The target was an HPt domain-containing protein from Desulfovibrionales, and the sequence shown may be just one domain of it. The site lay mainly on helices, where hydrophobic side chains sat among acidic ones. The binder was a nanobody, with three binding loops, CDR1 to CDR3.

The target sequence: MTDPADTRPPINEAWLTRMRSTKPEFLAKLFEVFLEDEPRRITALGDAVCRADLEMVRYLAHSIKGAAATLGMERLCDASRELEHAAKDGQAEALAVQYTQVLGEMEAVFEVMRG

The starting nanobody: QVQLVESVGGLVQPGDSLRLSCAASGPVFIPPGAAWFRQVPGKEREFVSHISVKGRTNYADSVEGRFTISRDSAKRTVYLQMNTLAPEDTAAYYCAAVFFPVGPYVREEEVNSWGQGTLVTVSS

Predicted structure:
Amino acid sequence: MTDPADTRPPINEAWLTRMRSTKPEFLAKLFEVFLEDEPRRITALGDAVCRADLEMVRYLAHSIKGAAATLGMERLCDASRELEHAAKDGQAEALAVQYTQVLGEMEAVFEVMRG
Amino acid sequence: QVQLVESVGGLVQPGDSLRLSCAASGPVFIPPGAAWFRQVPGKEREFVSHISVKGRTNYADSVEGRFTISRDSAKRTVYLQMNTLAPEDTAAYYCAAVFFPVGPYVREEEVNSWGQGTLVTVSS
């Protein structure tokens, strides 16, 4: 699951520190929306993986990648990109493994946002 | 779709231990997270335990300290070790696949797939 060489935090620390000091209310709203929206999206992604629905997997992974990129979530962004690529390349056997990585990175992000 | 199969339960005495297992099968899928629920006849199904994709565990207050959830990913199997069983633990136990619950206790509407259930009876 976790890449031993990947020492990046779940959310970019410099970005997070800056947002907390300069735009704390805006940051809180961003986190609230993310915490509210992403569980539904990642669950729908899991259903699509179970069906090997490559188009839906690609679409949902792309969406998570975009949200992660906007919020400095480099590890989640990379995991989502890999899942998107696996779906685009028709690699149905890789979908479950890549989805599990996305789930783990999402859990890590949620722990930071709630803690 | 995930197919979940619980081990055979059993009839035990108060104070006994019992280990339930739940094996996941199906085409191309790895269970992301798993939960156990139980249902006493005539009552609502209630949350027992959850293990997340990263291995974080949560327990209902009524079982914490007595029950342990664990996972063997290589065998695609989740376990519920039940110690110090009492008559109030008598129930049908269900394993459940859960992608991403919002809180520490899993809600039934968050369950993706259910096992058939297995009966555990603790004699009085």

Residues were numbered sequentially along each chain, without an antibody numbering scheme. All structures and binding effects here came from computation, and none was measured. A script chose the swaps, and each trial was built on and compared with the best design so far, the reference.

Trial 1 changed F to Y at position 99, in CDR3, where the ring lay against the target's T43, G46, D47, C50 and Y99. Predicted binding was reduced, and the variant had no reliable pose. The added hydroxyl may have lacked room or a hydrogen-bond partner.

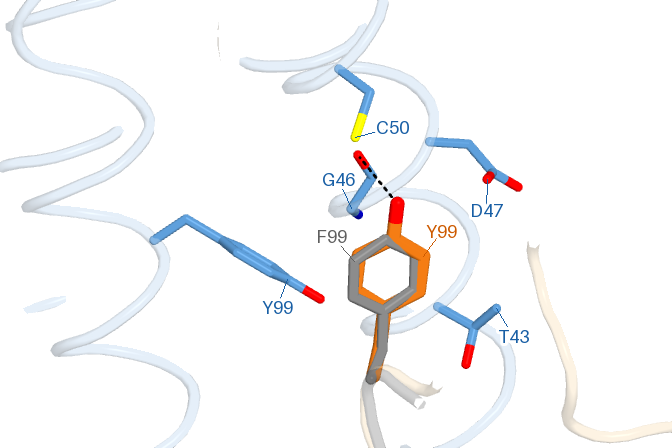
F to Y at position 99, with the old side chain in gray, the new one in orange and the target's T43, G46, D47, C50 and Y99 in blue. These views use one predicted model apiece and draw its polar contacts as dashes; the text goes by what most predictions agree on, which may be fewer bonds.

Trial 2 combined V to A at position 28, S to D at 52, F to L at 100 and N to F at 112. V28 grazed the target's A92 and A96, while S52 and N112 hydrogen-bonded to its E107 and D47, respectively. F100 sat in a largely hydrophobic patch formed by the target's P39, I42, L103, M106, E107 and F110. The modelled interaction got much weaker, with no dependable pose. An acid beside E107 and the missing ring were plausible causes, but could not be separated from the other swaps.

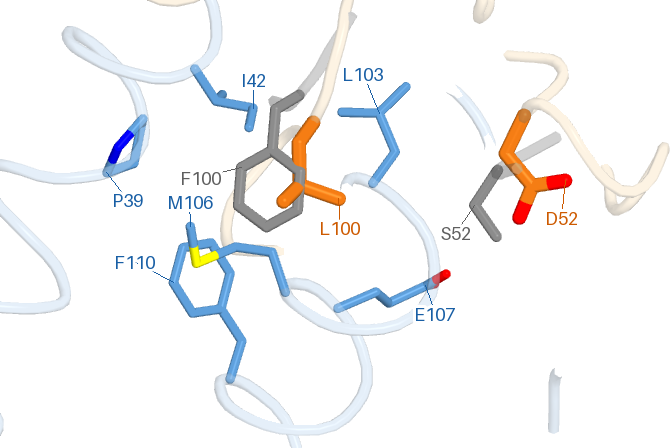
F to L at position 100 and S to D at 52, with the target's P39, I42, L103, M106, E107 and F110.

Trial 3 made G to Q at position 33, S to G at 52, K to L at 54 and R to G at 107. The binder's G33 and R107 had no lasting target contacts. S52 hydrogen-bonded to the target's E107, as did the backbone of K54, which also rested on G104 and E107. The set was predicted to be very harmful, and the placement became uncertain. Exchanging glycines can alter a loop's shape, though no single swap could be blamed.

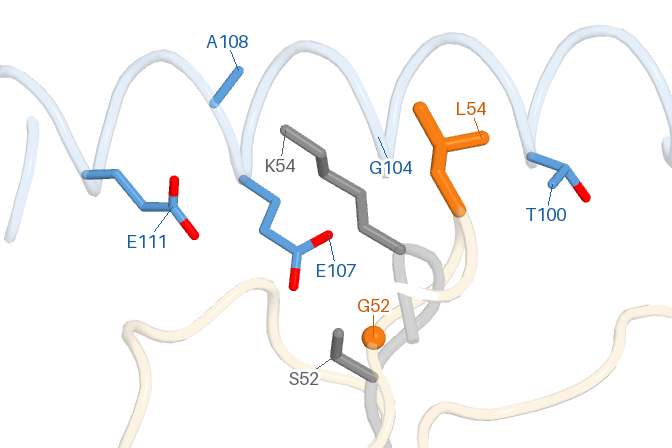
K to L at position 54 and S to G at 52, near the target's G104, E107 and E111.

Trial 4 brought together F to L at position 29, V to I at 53, F to Y at 99 and F to L at 100. F29 brushed the target's A96, V53 touched its L103, and the CDR3 rings covered the surface from P39 to C50 and the helix bearing L103. Predicted binding was sharply reduced, leaving no trustworthy pose. Altering both neighboring rings may have disturbed the center of the interface.

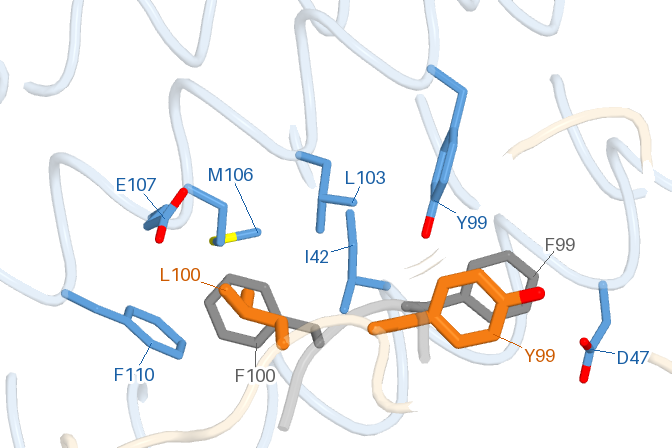
F to L at position 100 and F to Y at 99, with the target's I42, D47, Y99, L103 and F110.

Trial 5 tried S to H at position 52, the CDR2 hydrogen-bond partner of the target's E107. The modelled interaction got weaker. Histidine kept that bond, and the binder's I30 gained contact with the target's A96, but K54 stopped leaning on E107 and R56 lost its salt bridge to the target's E111. The larger side chain probably displaced its loop neighbors.

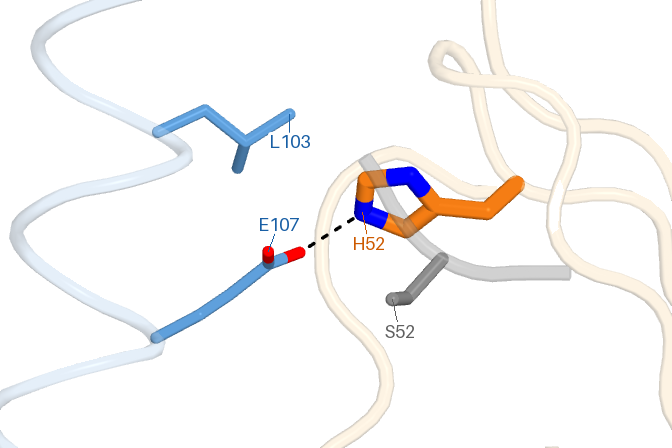
S to H at position 52, beside the target's L103 and E107.

In trial 6, the swap was V to E at position 53, which rested on the target's L103. This was predicted to be very harmful, and no clear pose emerged. A carboxylate likely suited neither the greasy leucine nor the target's nearby acidic E107.

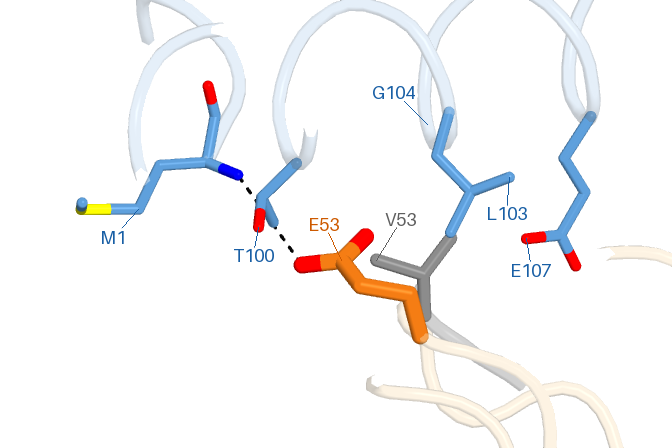
V to E at position 53, with the target's T100, L103, G104 and E107.

Trial 7 changed V to F at position 28, in CDR1, which only skimmed the target's A92 and A96. Predicted binding was improved. The ring settled against the target's A52, presumably reaching nonpolar surface that valine was too short to cover. F28 was carried forward in the new reference.

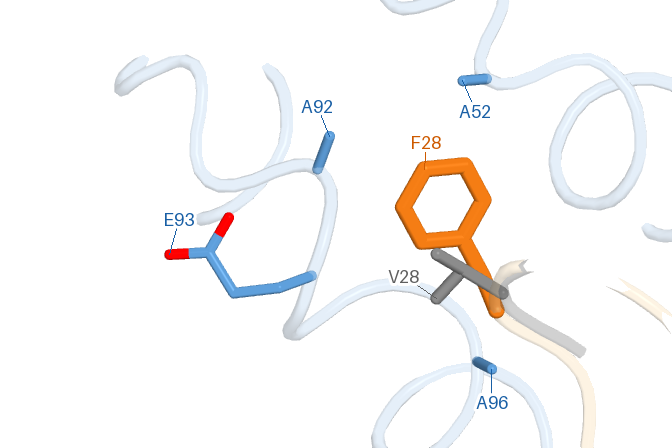
V to F at position 28, with the target's A52, A92, E93 and A96.

Trial 8 made F to N at position 28, F to M at 29, K to Q at 54 and V to Q at 102. F28 lay on the target's A52, F29 grazed A96, and K54 met G104 and E107. V102 touched the target's P39 and bonded to R114 through its backbone. The modelled interaction got far weaker. Yet N28 found the target's C50, M29 and Q102 kept the old contacts, and Q54 added a hydrogen bond to the G104 backbone. The contacts did not readily explain the loss.

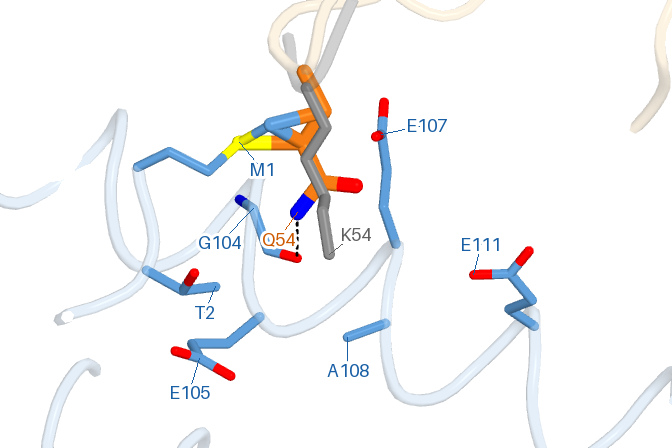
K to Q at position 54, with the target's G104, E107 and E111.

Trial 9 combined F to L at position 28, K to Y at 54, F to S at 100 and N to R at 112. The old residues touched, in order, the target's A52, its G104 and E107, the hydrophobic patch and D47. Predicted binding was greatly reduced, without a reliable pose. Serine could hardly have filled the space of F100, although the other swaps may have contributed.

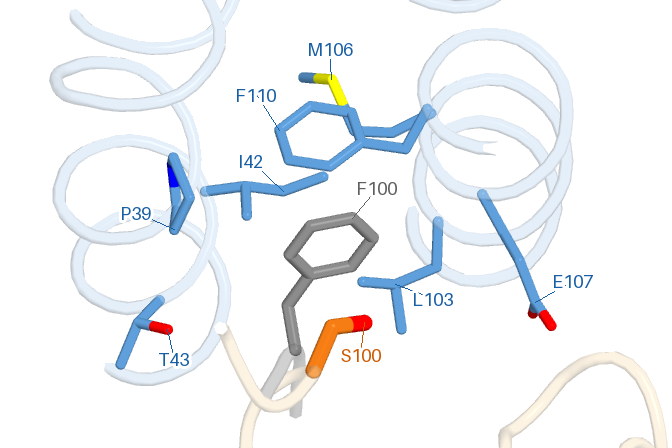
F to S at position 100, laid onto the earlier design's pose, with the target's P39, I42, L103, M106 and F110.

Trial 10 made I to V at position 30, K to L at 54, E to S at 109 and N to R at 112. I30 lightly touched the target's A96 and T100, and E109 had no stable contact. K54 lay on the target's G104 and E107, and N112 hydrogen-bonded to its D47. Together, the swaps were predicted to be helpful. V30 and S109 made no lasting contacts, L54 kept those of the lysine, and R112 reached the target's T43 and formed a salt bridge with D47. That charge pair was an appealing explanation, but was not tested alone. All four swaps entered the reference.

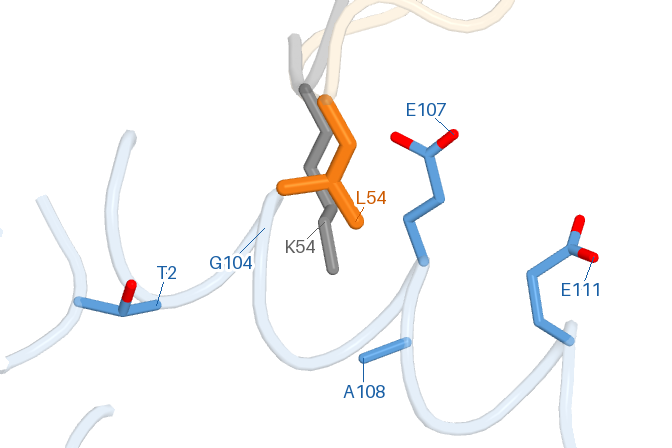
K to L at position 54, with the target's G104, E107, A108 and E111.

Trial 11 changed F to L at position 99, then in contact with the target's T43, G46, D47 and Y99. The modelled interaction got much weaker, and the pose was uncertain. Since tyrosine had also fared worse, this spot seemed to favor a flat ring with no polar tip.

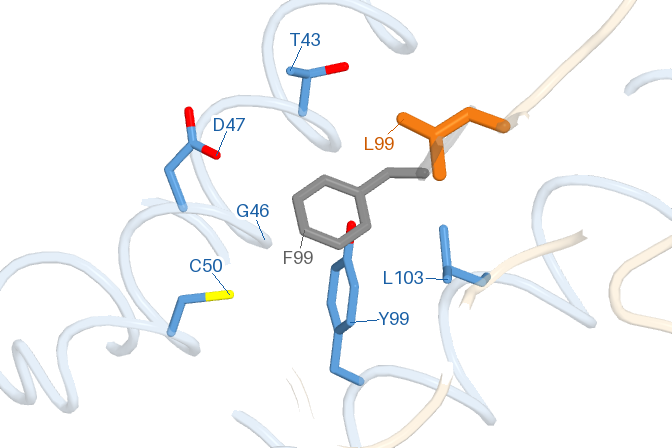
F to L at position 99, with the target's T43, G46, D47 and Y99.

Trial 12 tried L to Y at position 54, which sat over the target's G104 and E107 and bonded to E107 through its backbone. Predicted binding was strongly reduced, with no credible pose. The ring may have been too bulky so close to the helix.

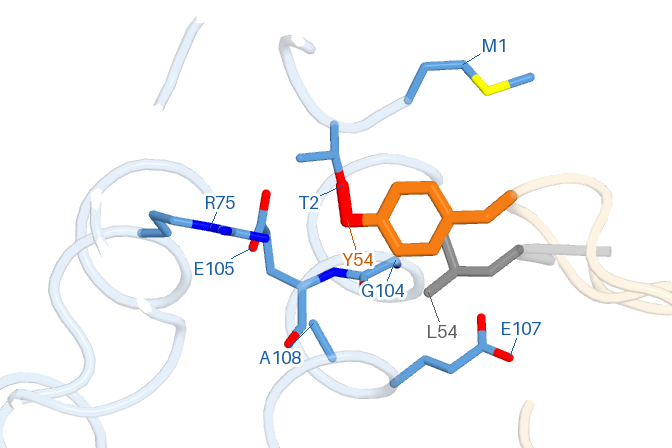
L to Y at position 54, with the target's M1, G104, E107 and A108.

Trial 13 swapped R to D at position 112, which touched the target's T43 and paired with its D47. The reversal was predicted to be very harmful, and the complex could not be placed reliably. Attraction to D47 had probably become repulsion.

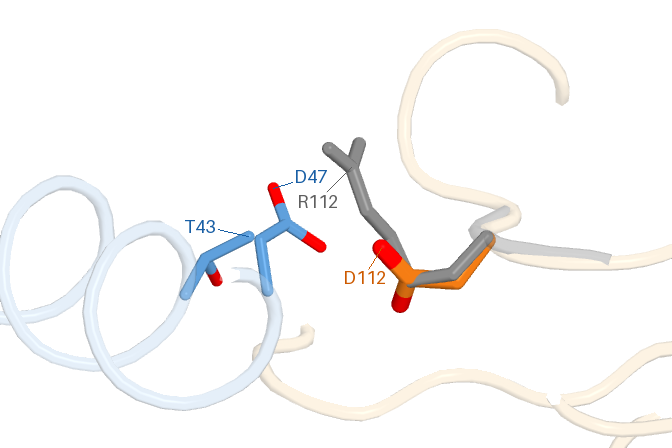
R to D at position 112, laid onto the earlier design's pose, with the target's T43 and D47.

Trial 14 combined P to T at position 32, V to A at 53, R to E at 56 and F to L at 100. P32 and V53 both touched the target's L103, V53 also met E107, R56 formed salt bridges with E107 and E111, and F100 filled its patch. The modelled interaction got far weaker and had no dependable pose. Lost hydrophobic cover and an acid facing acids could each have mattered.

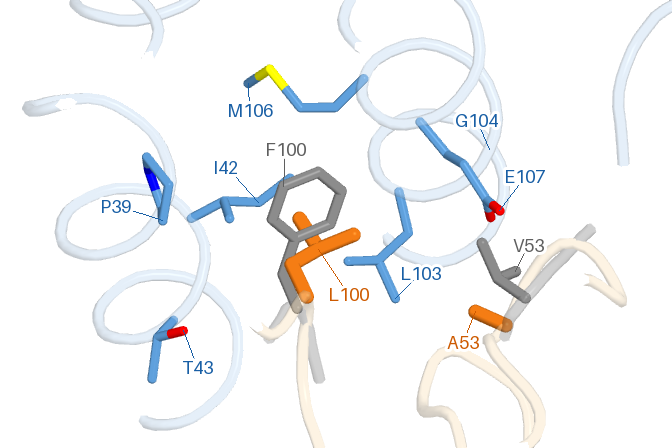
F to L at position 100 and V to A at 53, laid onto the earlier design's pose, with the target's P39, I42, L103 and E107.

Trial 15 changed only F to T at position 100, amid the target's P39, I42, L103, M106, E107 and F110. Predicted binding was greatly reduced, and no firm pose remained. Small, polar threonine likely left much of the patch uncovered.

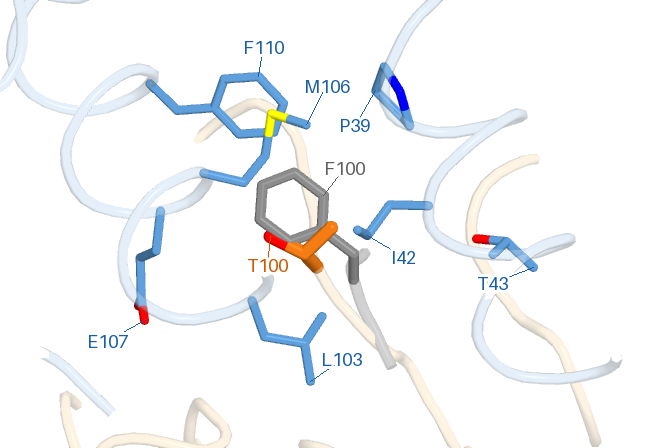
F to T at position 100, with the target's P39, I42, L103, M106 and F110.

Trial 16 made F to P at position 100, over the same patch. This was predicted to be very harmful, again without a reliable pose. Proline, though nonpolar, lacked the ring's reach and may also have bent the loop.

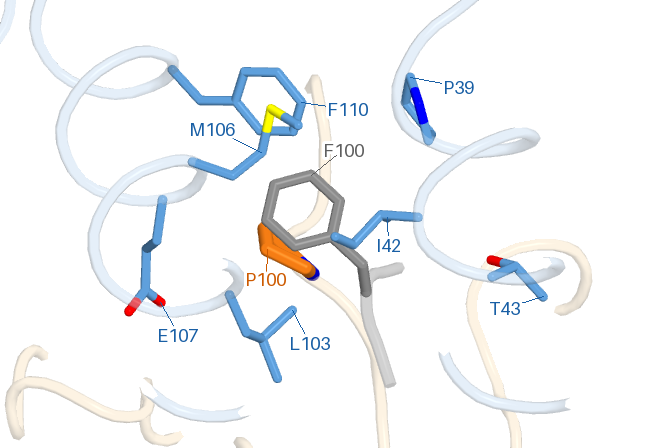
F to P at position 100, with the target's P39, I42, L103, M106 and F110.

Trial 17 tried L to V at position 54, the contact with the target's G104 and E107. The modelled interaction got much weaker. Valine still touched E107 but lost G104 and the backbone hydrogen bond, while the binder's R56 no longer lay against the target's E111. A short side chain branching next to the backbone seemed to seat CDR2 less well than leucine or lysine.

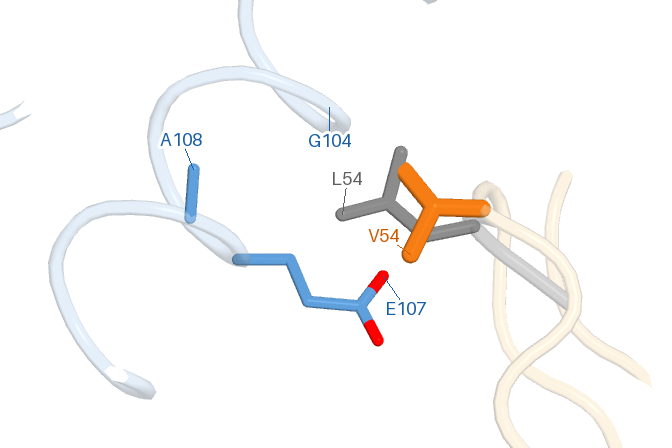
L to V at position 54, with the target's G104, E107 and A108.

Trial 18 changed F to S at position 29, whose ring by then rested on the target's V49, C50, A96 and Y99. Predicted binding was improved. Serine made no lasting contact, but the binder's F99 gained the target's L103, and in this design F28 lay on C50, A96 and Y99. Removing one ring may have let its neighbor use that surface and CDR3 settle more closely. S29 joined the reference.

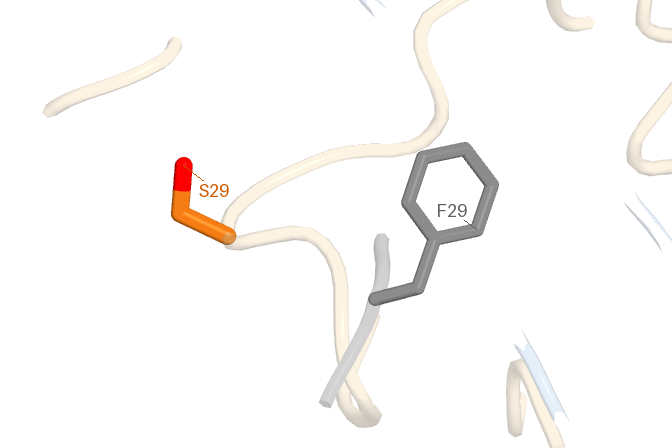
F to S at position 29, with the old binder laid onto the new pose and no target residue close enough to draw.

Trial 19 made P to Y at position 27, F to W at 28, L to M at 54 and F to W at 100. P27 touched the target's C50, F28 its C50, A96 and Y99, L54 its M1, G104 and E107, and F100 the hydrophobic patch. The set was predicted to be very harmful, with no trustworthy pose. The larger rings may have crowded the interface, though none was tested alone.

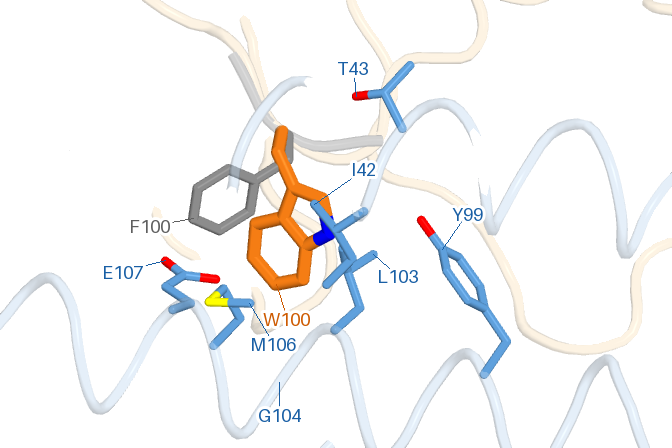
F to W at position 100, laid onto the earlier design's pose, with the target's I42, L103, M106 and E107.

The best design was therefore that of trial 18, carrying F28, S29, V30, L54, S109 and R112. Its predicted binding was greatly improved over the start, and its interface was modelled with confidence.

The final sequence: QVQLVESVGGLVQPGDSLRLSCAASGPFSVPPGAAWFRQVPGKEREFVSHISVLGRTNYADSVEGRFTISRDSAKRTVYLQMNTLAPEDTAAYYCAAVFFPVGPYVRESEVRSWGQGTLVTVSS

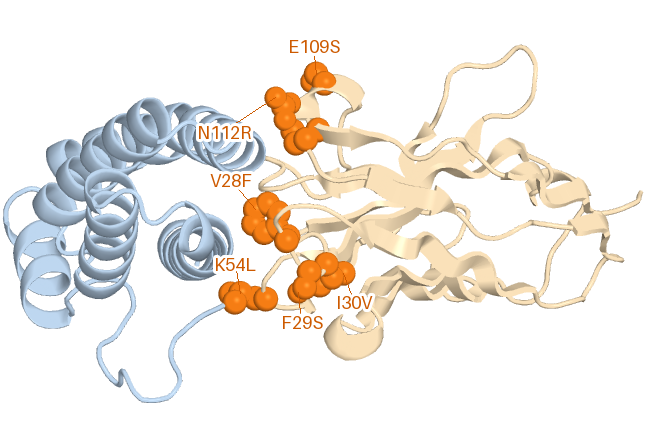
The final complex, with the target in pale blue, the binder in pale orange and side chains that differ from the start as orange spheres.

For this target, the predictions favored a core of phenylalanines: binder F100 in the patch around the target's I42, L103, M106 and F110, and binder F99 against its G46, Y99 and L103. In CDR1, they favored a ring at position 28, near the target's C50 and A96, with a small serine beside it. In CDR2, they favored a compact hydrogen-bonding residue at 52, a nonpolar one at 53, and leucine over valine or tyrosine at 54. Around that core, the binder's R56 and R112 paired with the target's E111 and D47. What the predictions argued against was acid at 53 or 112, extra bulk at 52, and every replacement tried for the phenylalanines at 99 and 100.